Researcher: The target is a bacterial DUF2141 domain-containing protein.

Target sequence: MKDISILFMMYFIIISNAIFSQTKENENKNYGTLIILITGLENNNGEVQMGLFNSAESYKGKKPKYLGAIMKVSNQKVEWKLENIPFGDYAIKAFHDENSNNEIDTNFLGIPTEKYGFSNNDRSLFGPPSYEDAKFKFNSVEMKTEIILK

Starting minibinder: SAEVLFELLKQILEEDVEEDVEELKEEIEETKDEKEREKLEKMLVRFIARAKRNFKELDELGEKVKESGNNNVESVLKVIRKFIKDAFGF

Predicted starting complex, target first:
């Protein structure tokens, strides 16, 4: 009788440790690598400035972007590889800072003269697409997405 | 004059919208995959609706400036640049 109780307790400890290990592995499976390819560039001048946004508020500038990068252009492309990104919903904004002035250049009326783009390649002359339109779901170990600047 | 600046802005934006609409229509015609074509068609509808709202807002802003009697070119340009910046989100 007492020996059966001890065996049952030991079995329960073993099962708990196995469940604990499986939980840790599942947490790692909720992360992946997001690869963002920027194309549509006409030259290799300057940098591409990119923002990754994980909420409507951050996309609208009411909260900080989740991650950002400024990357040199090579072969008229930029590739931003982001490891250990939690699964979830995201949106991307990017522009080509062709003269490295850290701003999107405009004409005298304020209309952008540098190329820009958004996730899902939504088109917008009169401002960015909404977060809901630019939003994509990231839920795989590796995801590649392309943003064509215009 | 303020009216001239608003007409110039409107002409530039109308041309750019027309170019984007025609480009997207061509892409829709060339797209073979039904799901991808539907995605592009929805994008075109959203783009046109957004453009219509922005042009309406631009017309309303122009009428407000006219009613205010603001004829200072630099002041009117500041108003225009703010409108464009808010519309483009930069």
């Amino acid at each position: 009788m007492k020996d059966i109780s001890i065996l049952f307790m030991m079995y329960f400890i073993i099962i708990s440790n196995a469940i604990f290990s499986q939980t840790k592995e599942n947490e790692n499976k909720n992360y992946g690598t997001l690869i963002i390819l920027i194309t549509g560039l006409e030259n290799n001048n300057g940098e591409v400035q990119m923002g990754l946004f994980n909420s409507a508020e951050s996309y609208k500038g009411k909260k900080p972007k989740y991650l950002g990068a400024i990357m040199k252009v090579s072969n008229q492309k930029v590739e931003w590889k982001l490891e250990n990104i939690p699964f979830g919903d995201y949106a991307i904004k990017a522009f080509h800072d062709e003269n490295s002035n850290n701003e999107i250049d405009t004409n005298f009326l304020g209309i952008p003269t540098e190329k820009y783009g958004f996730s899902n390649n939504d088109r917008s002359l009169f401002g960015p697409p909404s977060y809901e339109d630019a939003k994509f779901k990231f839920n795989s170990v590796e995801m590649k997405t392309e943003i064509i600047l215009k | 004059s303020a009216e001239v600046l608003f007409e110039l802005l409107k002409q530039i934006l109308e041309e750019d919208v027309e170019e984007d609409v025609e480009e997207l229509k061509e892409e829709i015609e060339e797209t073979k995959d039904e799901k991808e074509r539907e995605k592009l068609e929805k994008m075109l509808v959203r783009f046109i609706a957004r453009a219509k709202r922005n042009f309406k807002e631009l017309d309303e802003l122009g009428e407000k400036v006219k009613e205010s009697g603001n004829n200072n070119v630099e002041s009117v340009l500041k108003v225009i640049r703010k409108f464009i910046k808010d519309a483009f989100g930069f």

Modeller: Every structure and change in binding discussed here is a prediction, and none is a measurement.

Researcher: What does R81M do? The binder's R81, in helix 3, hydrogen bonds to the backbone of target F108.

Modeller: The predicted effect is negative, so R81 stays. The mutant has no reliable modelled pose, leaving its contacts unknown. Methionine cannot donate that hydrogen bond, which may be the reason.

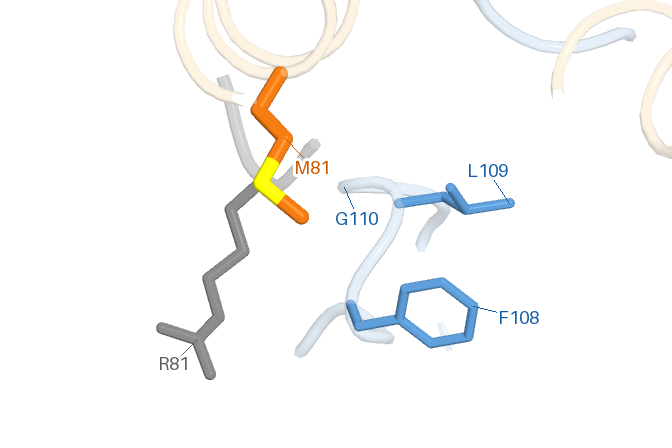
R81M near target F108, L109 and G110, with the old side chain gray, the new one orange and target residues blue. Dashes in these pictures mark polar contacts in a single prediction; only those that persist from model to model count as bonds in the text.

Researcher: And F47N+G62A, in helix 2? F47 rests against target R123 and L125, while G62 has no stable contact.

Modeller: Predicted affinity increases, and this becomes the working design. N47 still touches target L125 and hydrogen bonds to D122 and the backbones of S124 and L125. A small amide probably suits this loop's exposed polar groups better than a ring. A62 makes no contact but could steady the helix, so either swap may contribute.

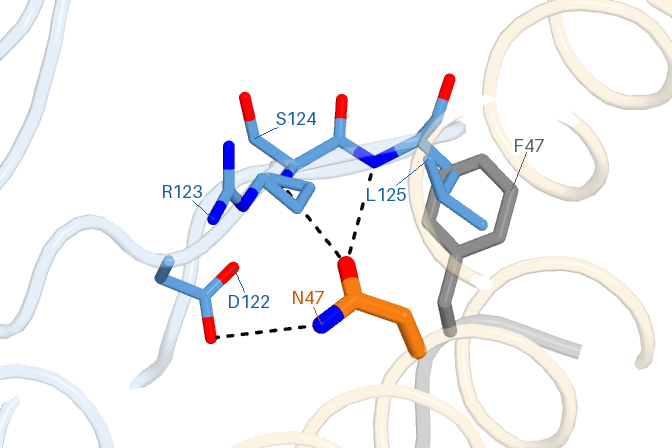
F47N beside target D122, R123, S124 and L125.

Researcher: In helix 1, L24 leans on target R123. What about L24W?

Modeller: The swap is predicted to be advantageous and is carried forward. W24 reaches both R123 and L125 on the target, and binder V21 now meets L125 too. The broad indole likely covers more of the loop, outweighing the loss of N47's bond to target S124.

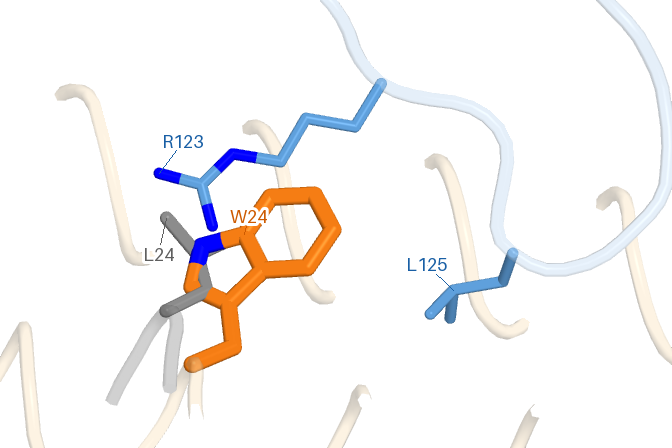
L24W with target R123 and L125.

Researcher: How about L44R+R46E+A51G, all in helix 2? L44 grazes target L125, R46 forms salt bridges with D122 and D133, and A51 brushes L125 and F126.

Modeller: Predicted affinity decreases, and the working design stands. E46 puts a negative charge near target D133, R44 has no lasting contact, and G51 only grazes F126. Repulsion in place of two salt bridges is the likeliest cause, though glycine may also loosen the helix.

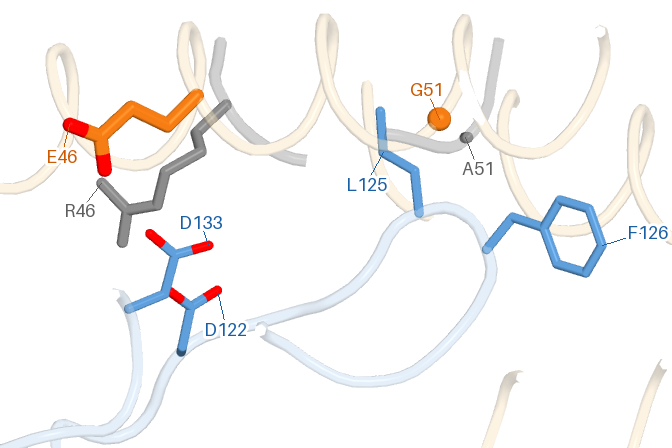
R46E and A51G with target D122, L125, F126 and D133.

Researcher: What happens with L9I+F55Y? L9, in helix 1, touches target L109 and I111, and F55, in helix 2, touches F126.

Modeller: The pair is predicted to be tolerated, without a gain, and is left out. I9 holds only target L109, while Y55 keeps F126. Small new contacts from helix 3 may offset the lost one.

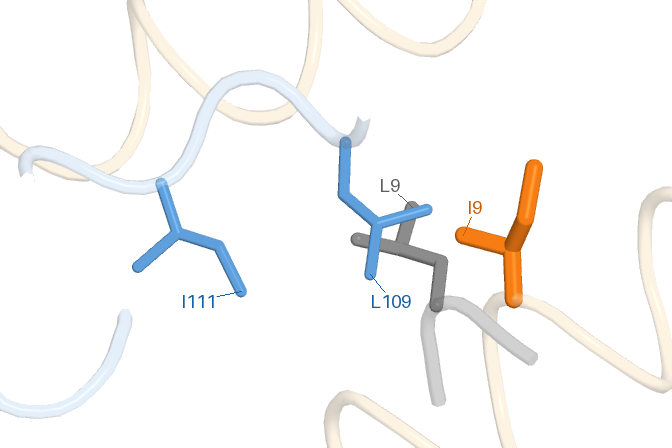
L9I next to target L109 and I111.

Researcher: And W24Y+A51V? W24 spans target R123 and L125, and A51 just reaches L125 and F126.

Modeller: This mutant is predicted to be damaging and is dropped. Y24 retains only target R123, and binder V21 loses L125, although V51 presses on L125 and F126. The smaller ring may cover too little, or valine may crowd the loop.

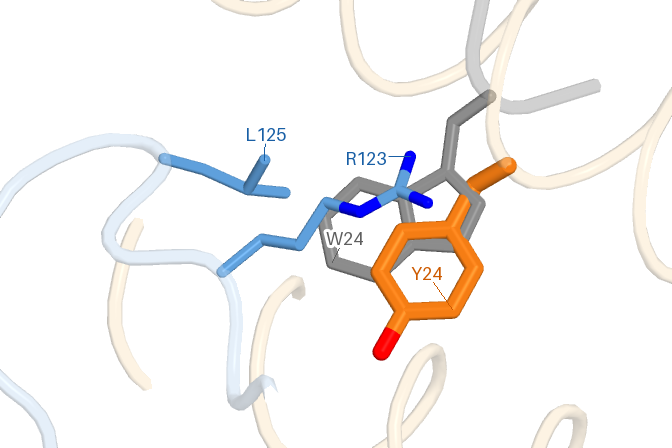
W24Y with target R123 and L125.

Researcher: What of R50Q+L77M? R50, in helix 2, lies along target G127 to P129, bonds to the R123 and P128 backbones, and pairs with D133. L77, in helix 3, skims F108 and L109.

Modeller: The predicted effect is negative, so neither is kept. Q50 preserves only the bond to target P128, and binder M43 and N47 lose target D122. M77 sits more closely on F108 and L109, but apparently cannot make up for arginine's reach and charge.

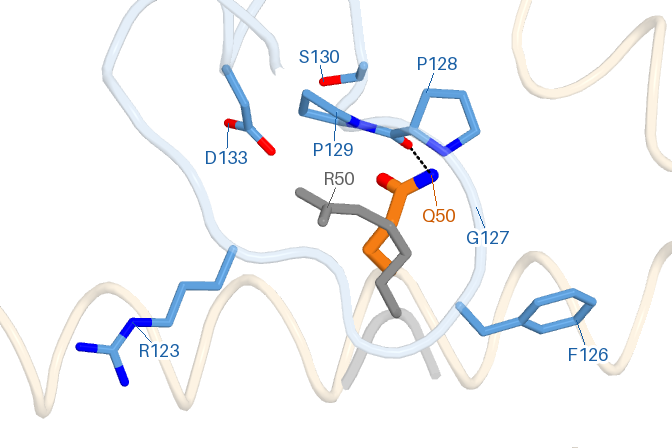
R50Q near target R123, F126 to S130, and D133.

Researcher: Binder M43, in helix 2, contacts target D122, and F83, in helix 3, contacts F126. How does M43Y+F83Y fare?

Modeller: Predicted affinity falls, and both are set aside. Y43 finds no regular partner, Y83 hardly reaches target F126, and binder N47 and R50 each lose a hydrogen bond to the target backbone. One or both tyrosines may shift the binder against the loop.

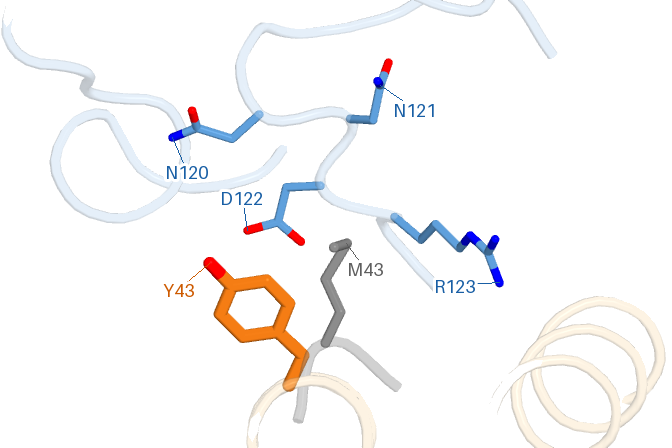
M43Y beside target N120, N121, D122 and R123.

Researcher: And I84M+F88M, in helix 3? I84 touches target G110, I111 and F126, and F88 touches P112, Y116 and F126.

Modeller: Together they are predicted to be advantageous, and both enter the working design. M84 keeps the same partners, while M88 gives up target Y116 and binder A87 loses its backbone bond to target G127. Flexible methionines might fit this hydrophobic surface more comfortably, but the contacts do not explain the gain.

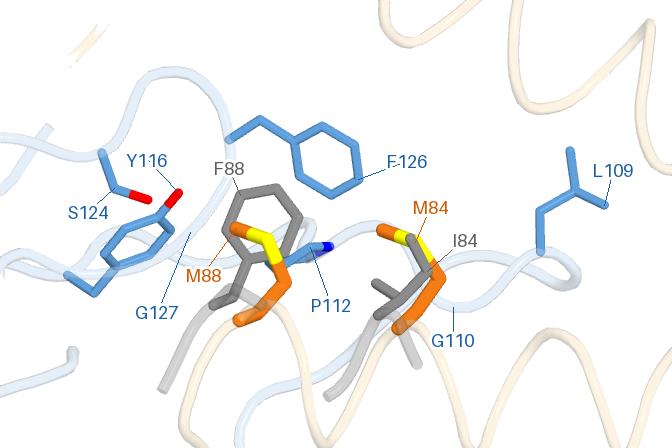
I84M and F88M among target L109, G110, P112, Y116, S124, F126 and G127.

Researcher: What about D16N+K66I+A87I? D16 in helix 1 and K66 in helix 2 have no persistent contact, and A87 in helix 3 grazes target F126 to P128.

Modeller: The predicted effect is positive, and all three are adopted. I87 settles on target F126, which binder F83 and M88 release, and binder F90 regains target F118. The larger hydrophobic side chain plausibly helps, though N16 and I66, still without contacts, could act indirectly.

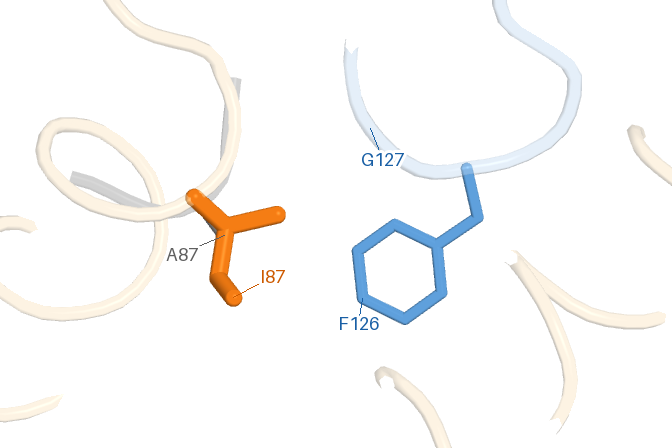
A87I with target F126 and G127.

Researcher: E67, in helix 2, has no steady hold on the target. What does E67A do?

Modeller: Predicted affinity is essentially unchanged, and E67 stays. Alanine makes no contact either, so this charge seems dispensable.

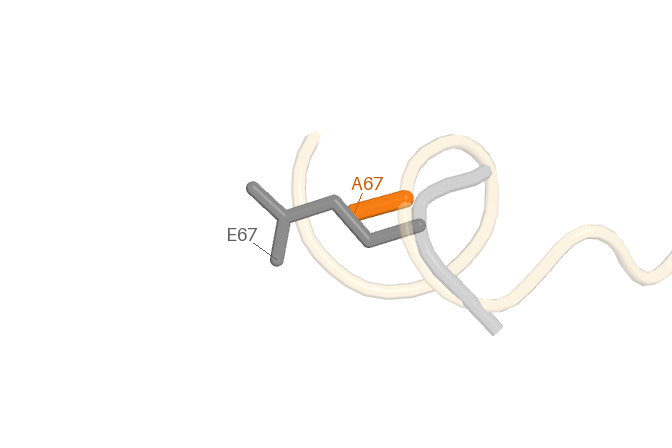
E67A, with no target residue near enough to draw.

Researcher: How about R46H+R50Y+R81Q? R46 pairs with target D122 and D133, R50 with D133 while lining G127 to P129, and R81 bonds to the F108 backbone.

Modeller: The mutant is predicted to be severely damaging and is discarded. H46, Y50 and Q81 hydrogen bond to target D133, P128 and F108 respectively, but the salt bridges to both aspartates vanish. Since Q81 preserves its bond, lost positive charge at 46 and 50 is the stronger suspect.

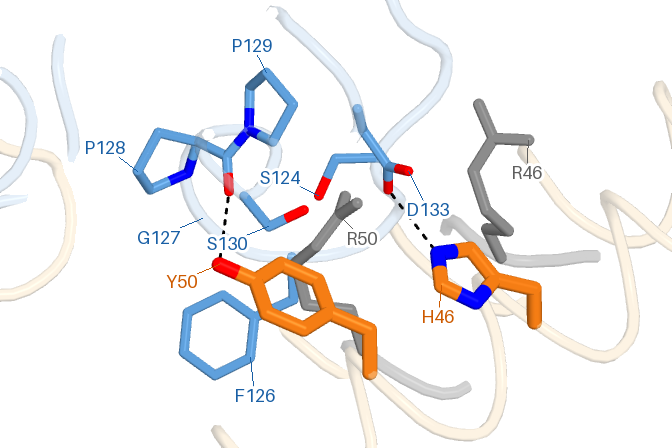
R46H and R50Y with target S124, F126 to S130, and D133.

Researcher: And V79I+K82Q, at two helix 3 positions without stable target contacts?

Modeller: The predicted effect is neutral, and the working design stays as it is. Neither new side chain engages the target, which probably explains it.

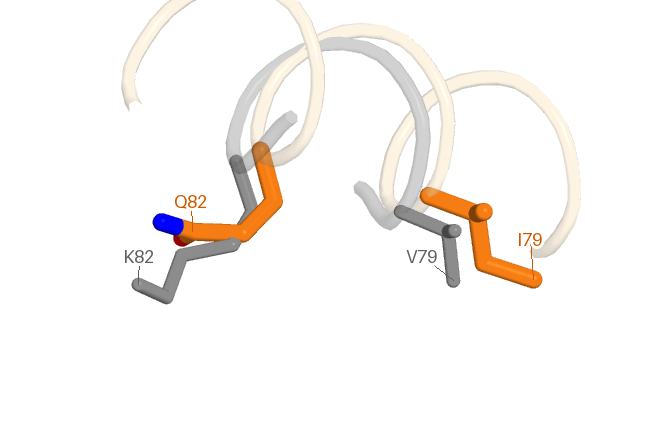
V79I and K82Q, with no target residue in drawing range.

Researcher: What about V45A+V79I? V45, in helix 2, lacks a regular target partner, as does V79.

Modeller: These swaps are predicted to be tolerated but bring no benefit, so they are not retained. Both positions remain off the interface and seem to accept modest changes in size.

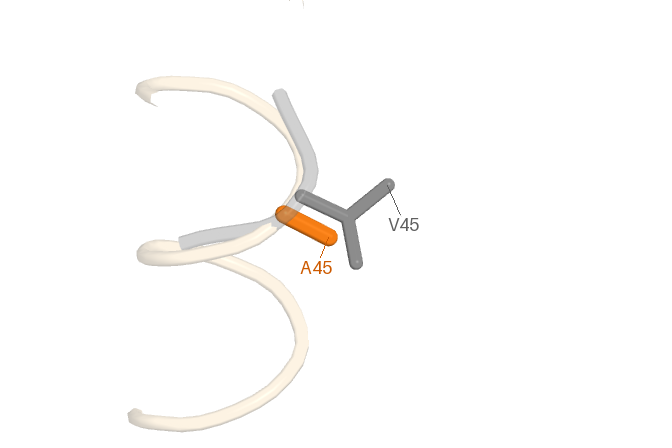
V45A, with no target residue close enough to show.

Researcher: What comes of V21Y+N47I+F55Y? V21 touches target L125, N47 bonds to D122 and the L125 backbone, and F55 touches F126.

Modeller: Predicted affinity decreases sharply, and the mutant is rejected. The tyrosines keep those partners, and I47 lies against target D122, S124 and L125 without hydrogen bonding. Binder D20 and W24 lose target L125. F55Y was tolerated alongside L9I, so the missing amide or crowding by Y21 is the likelier cause.

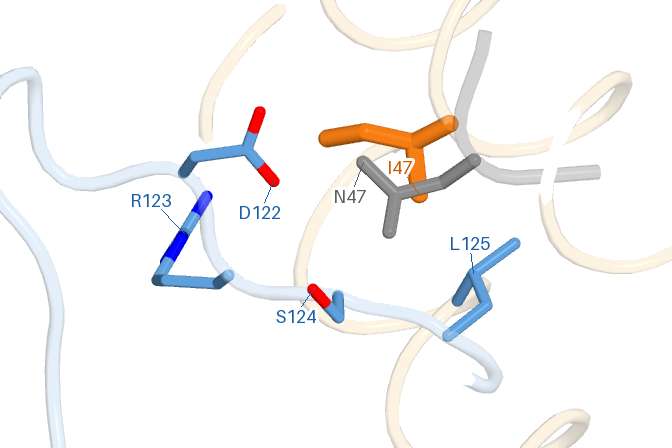
N47I beside target D122, R123, S124 and L125.

Researcher: And L44P+R50Q? L44 brushes target L125, while R50 holds G127 to P129 and D133.

Modeller: The predicted effect is strongly negative, so both are dropped. P44 has no lasting contact, and Q50 merely skims target F126 and P128. Proline probably distorts helix 2, compounding the lost salt bridge.

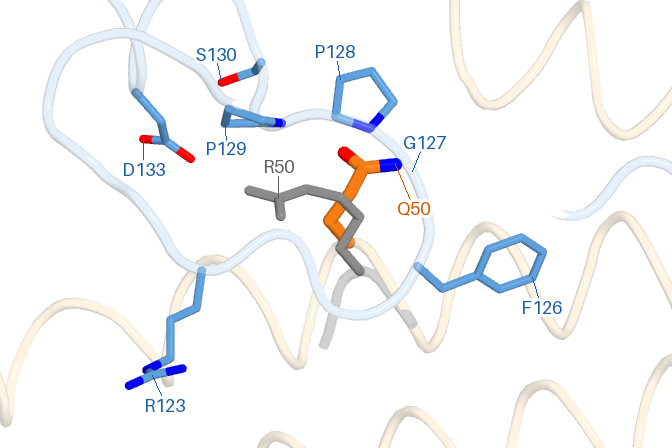
R50Q near target R123, F126 to S130, and D133.

Researcher: What about E18K+S68A, in helices 1 and 2? Neither original residue consistently meets the target.

Modeller: Predicted affinity hardly moves, and neither is taken up. The replacements also stay clear of the target, presumably why even a charge reversal matters little.

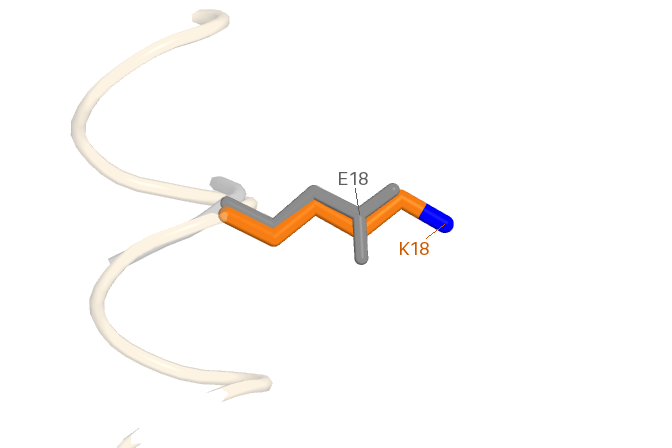
E18K, with no target residue near enough to appear.

Researcher: How does V17E+M84S fare? V17, in helix 1, rests on target L125, and M84 on G110, I111 and F126.

Modeller: It is predicted to be highly damaging, and the working design is kept. S84 bonds to the target's L109 backbone and touches G110 but loses I111 and F126. E17 brings a charge against L125. Both probably weaken the hydrophobic packing.

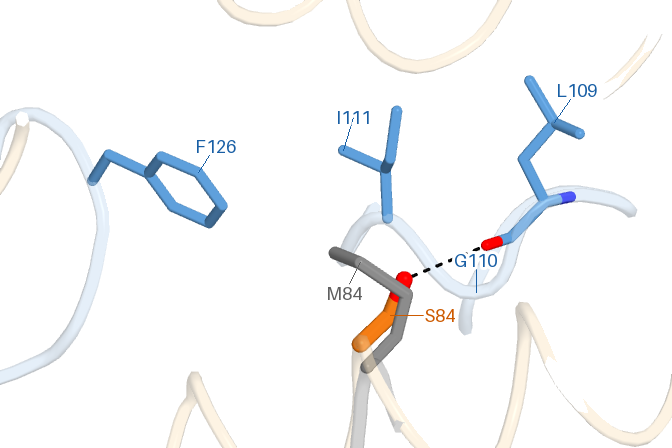
M84S with target L109, G110, I111 and F126.

Researcher: And A51V alone, where alanine lightly touches target L125 and F126?

Modeller: Predicted affinity drops steeply, so A51 stays. V51 presses on both residues, while binder V21 loses target L125, as it did with W24Y+A51V. The branched side chain probably pushes the loop out of place, so valine may also explain that earlier result.

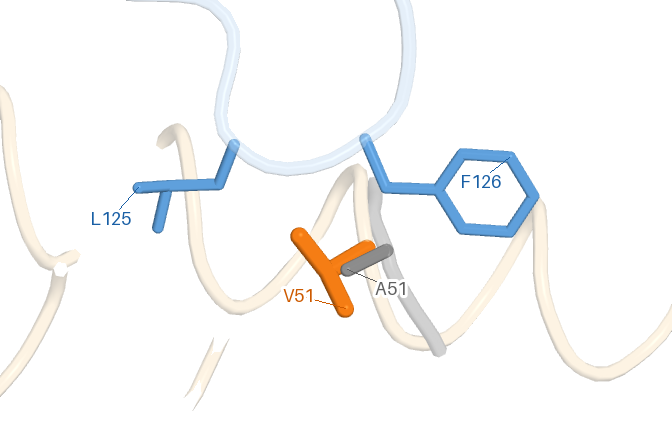
A51V against target L125 and F126.

Researcher: Which design is best overall?

Modeller: The one carrying D16N+L24W+F47N+G62A+K66I+I84M+A87I+F88M. It is predicted to bind far better than the start, with a confidently modelled interface.

Final sequence: SAEVLFELLKQILEENVEEDVEEWKEEIEETKDEKEREKLEKMLVRNIARAKRNFKELDELAEKVIESGNNNVESVLKVIRKFMKDIMGF

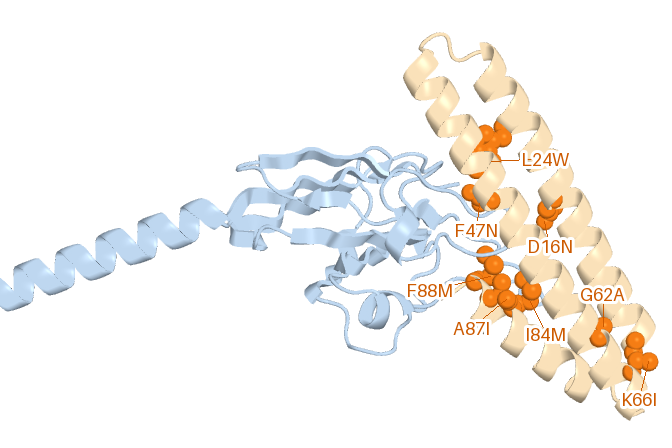
The final complex, with the target pale blue, the binder pale orange and changed side chains as orange spheres.

Researcher: What does this target want from a binder?

Modeller: Around the target's D122 to D133 stretch, the predictions favor arginines at binder positions 46 and 50 for the aspartates, a small amide at 47 for D122 and the loop backbone, and tryptophan at 24 across R123 and L125. They also favor hydrophobic cover: binder V17 and V21 on target L125, F55, M84 and I87 on F126, and L8, L9, I12 and L13 over L109 and I111. Binder M88 and F90 extend that cover to target P112, Y116 and F118, and position 81 appears to need a hydrogen bond donor for the F108 backbone.

The predictions argue against exceeding alanine's size at 51. Less certainly, because those swaps came in combination, they disfavor removing positive charge at 46 or 50, a hydrophobic residue at 47, polar residues at 17 or 84, and proline within helix 2.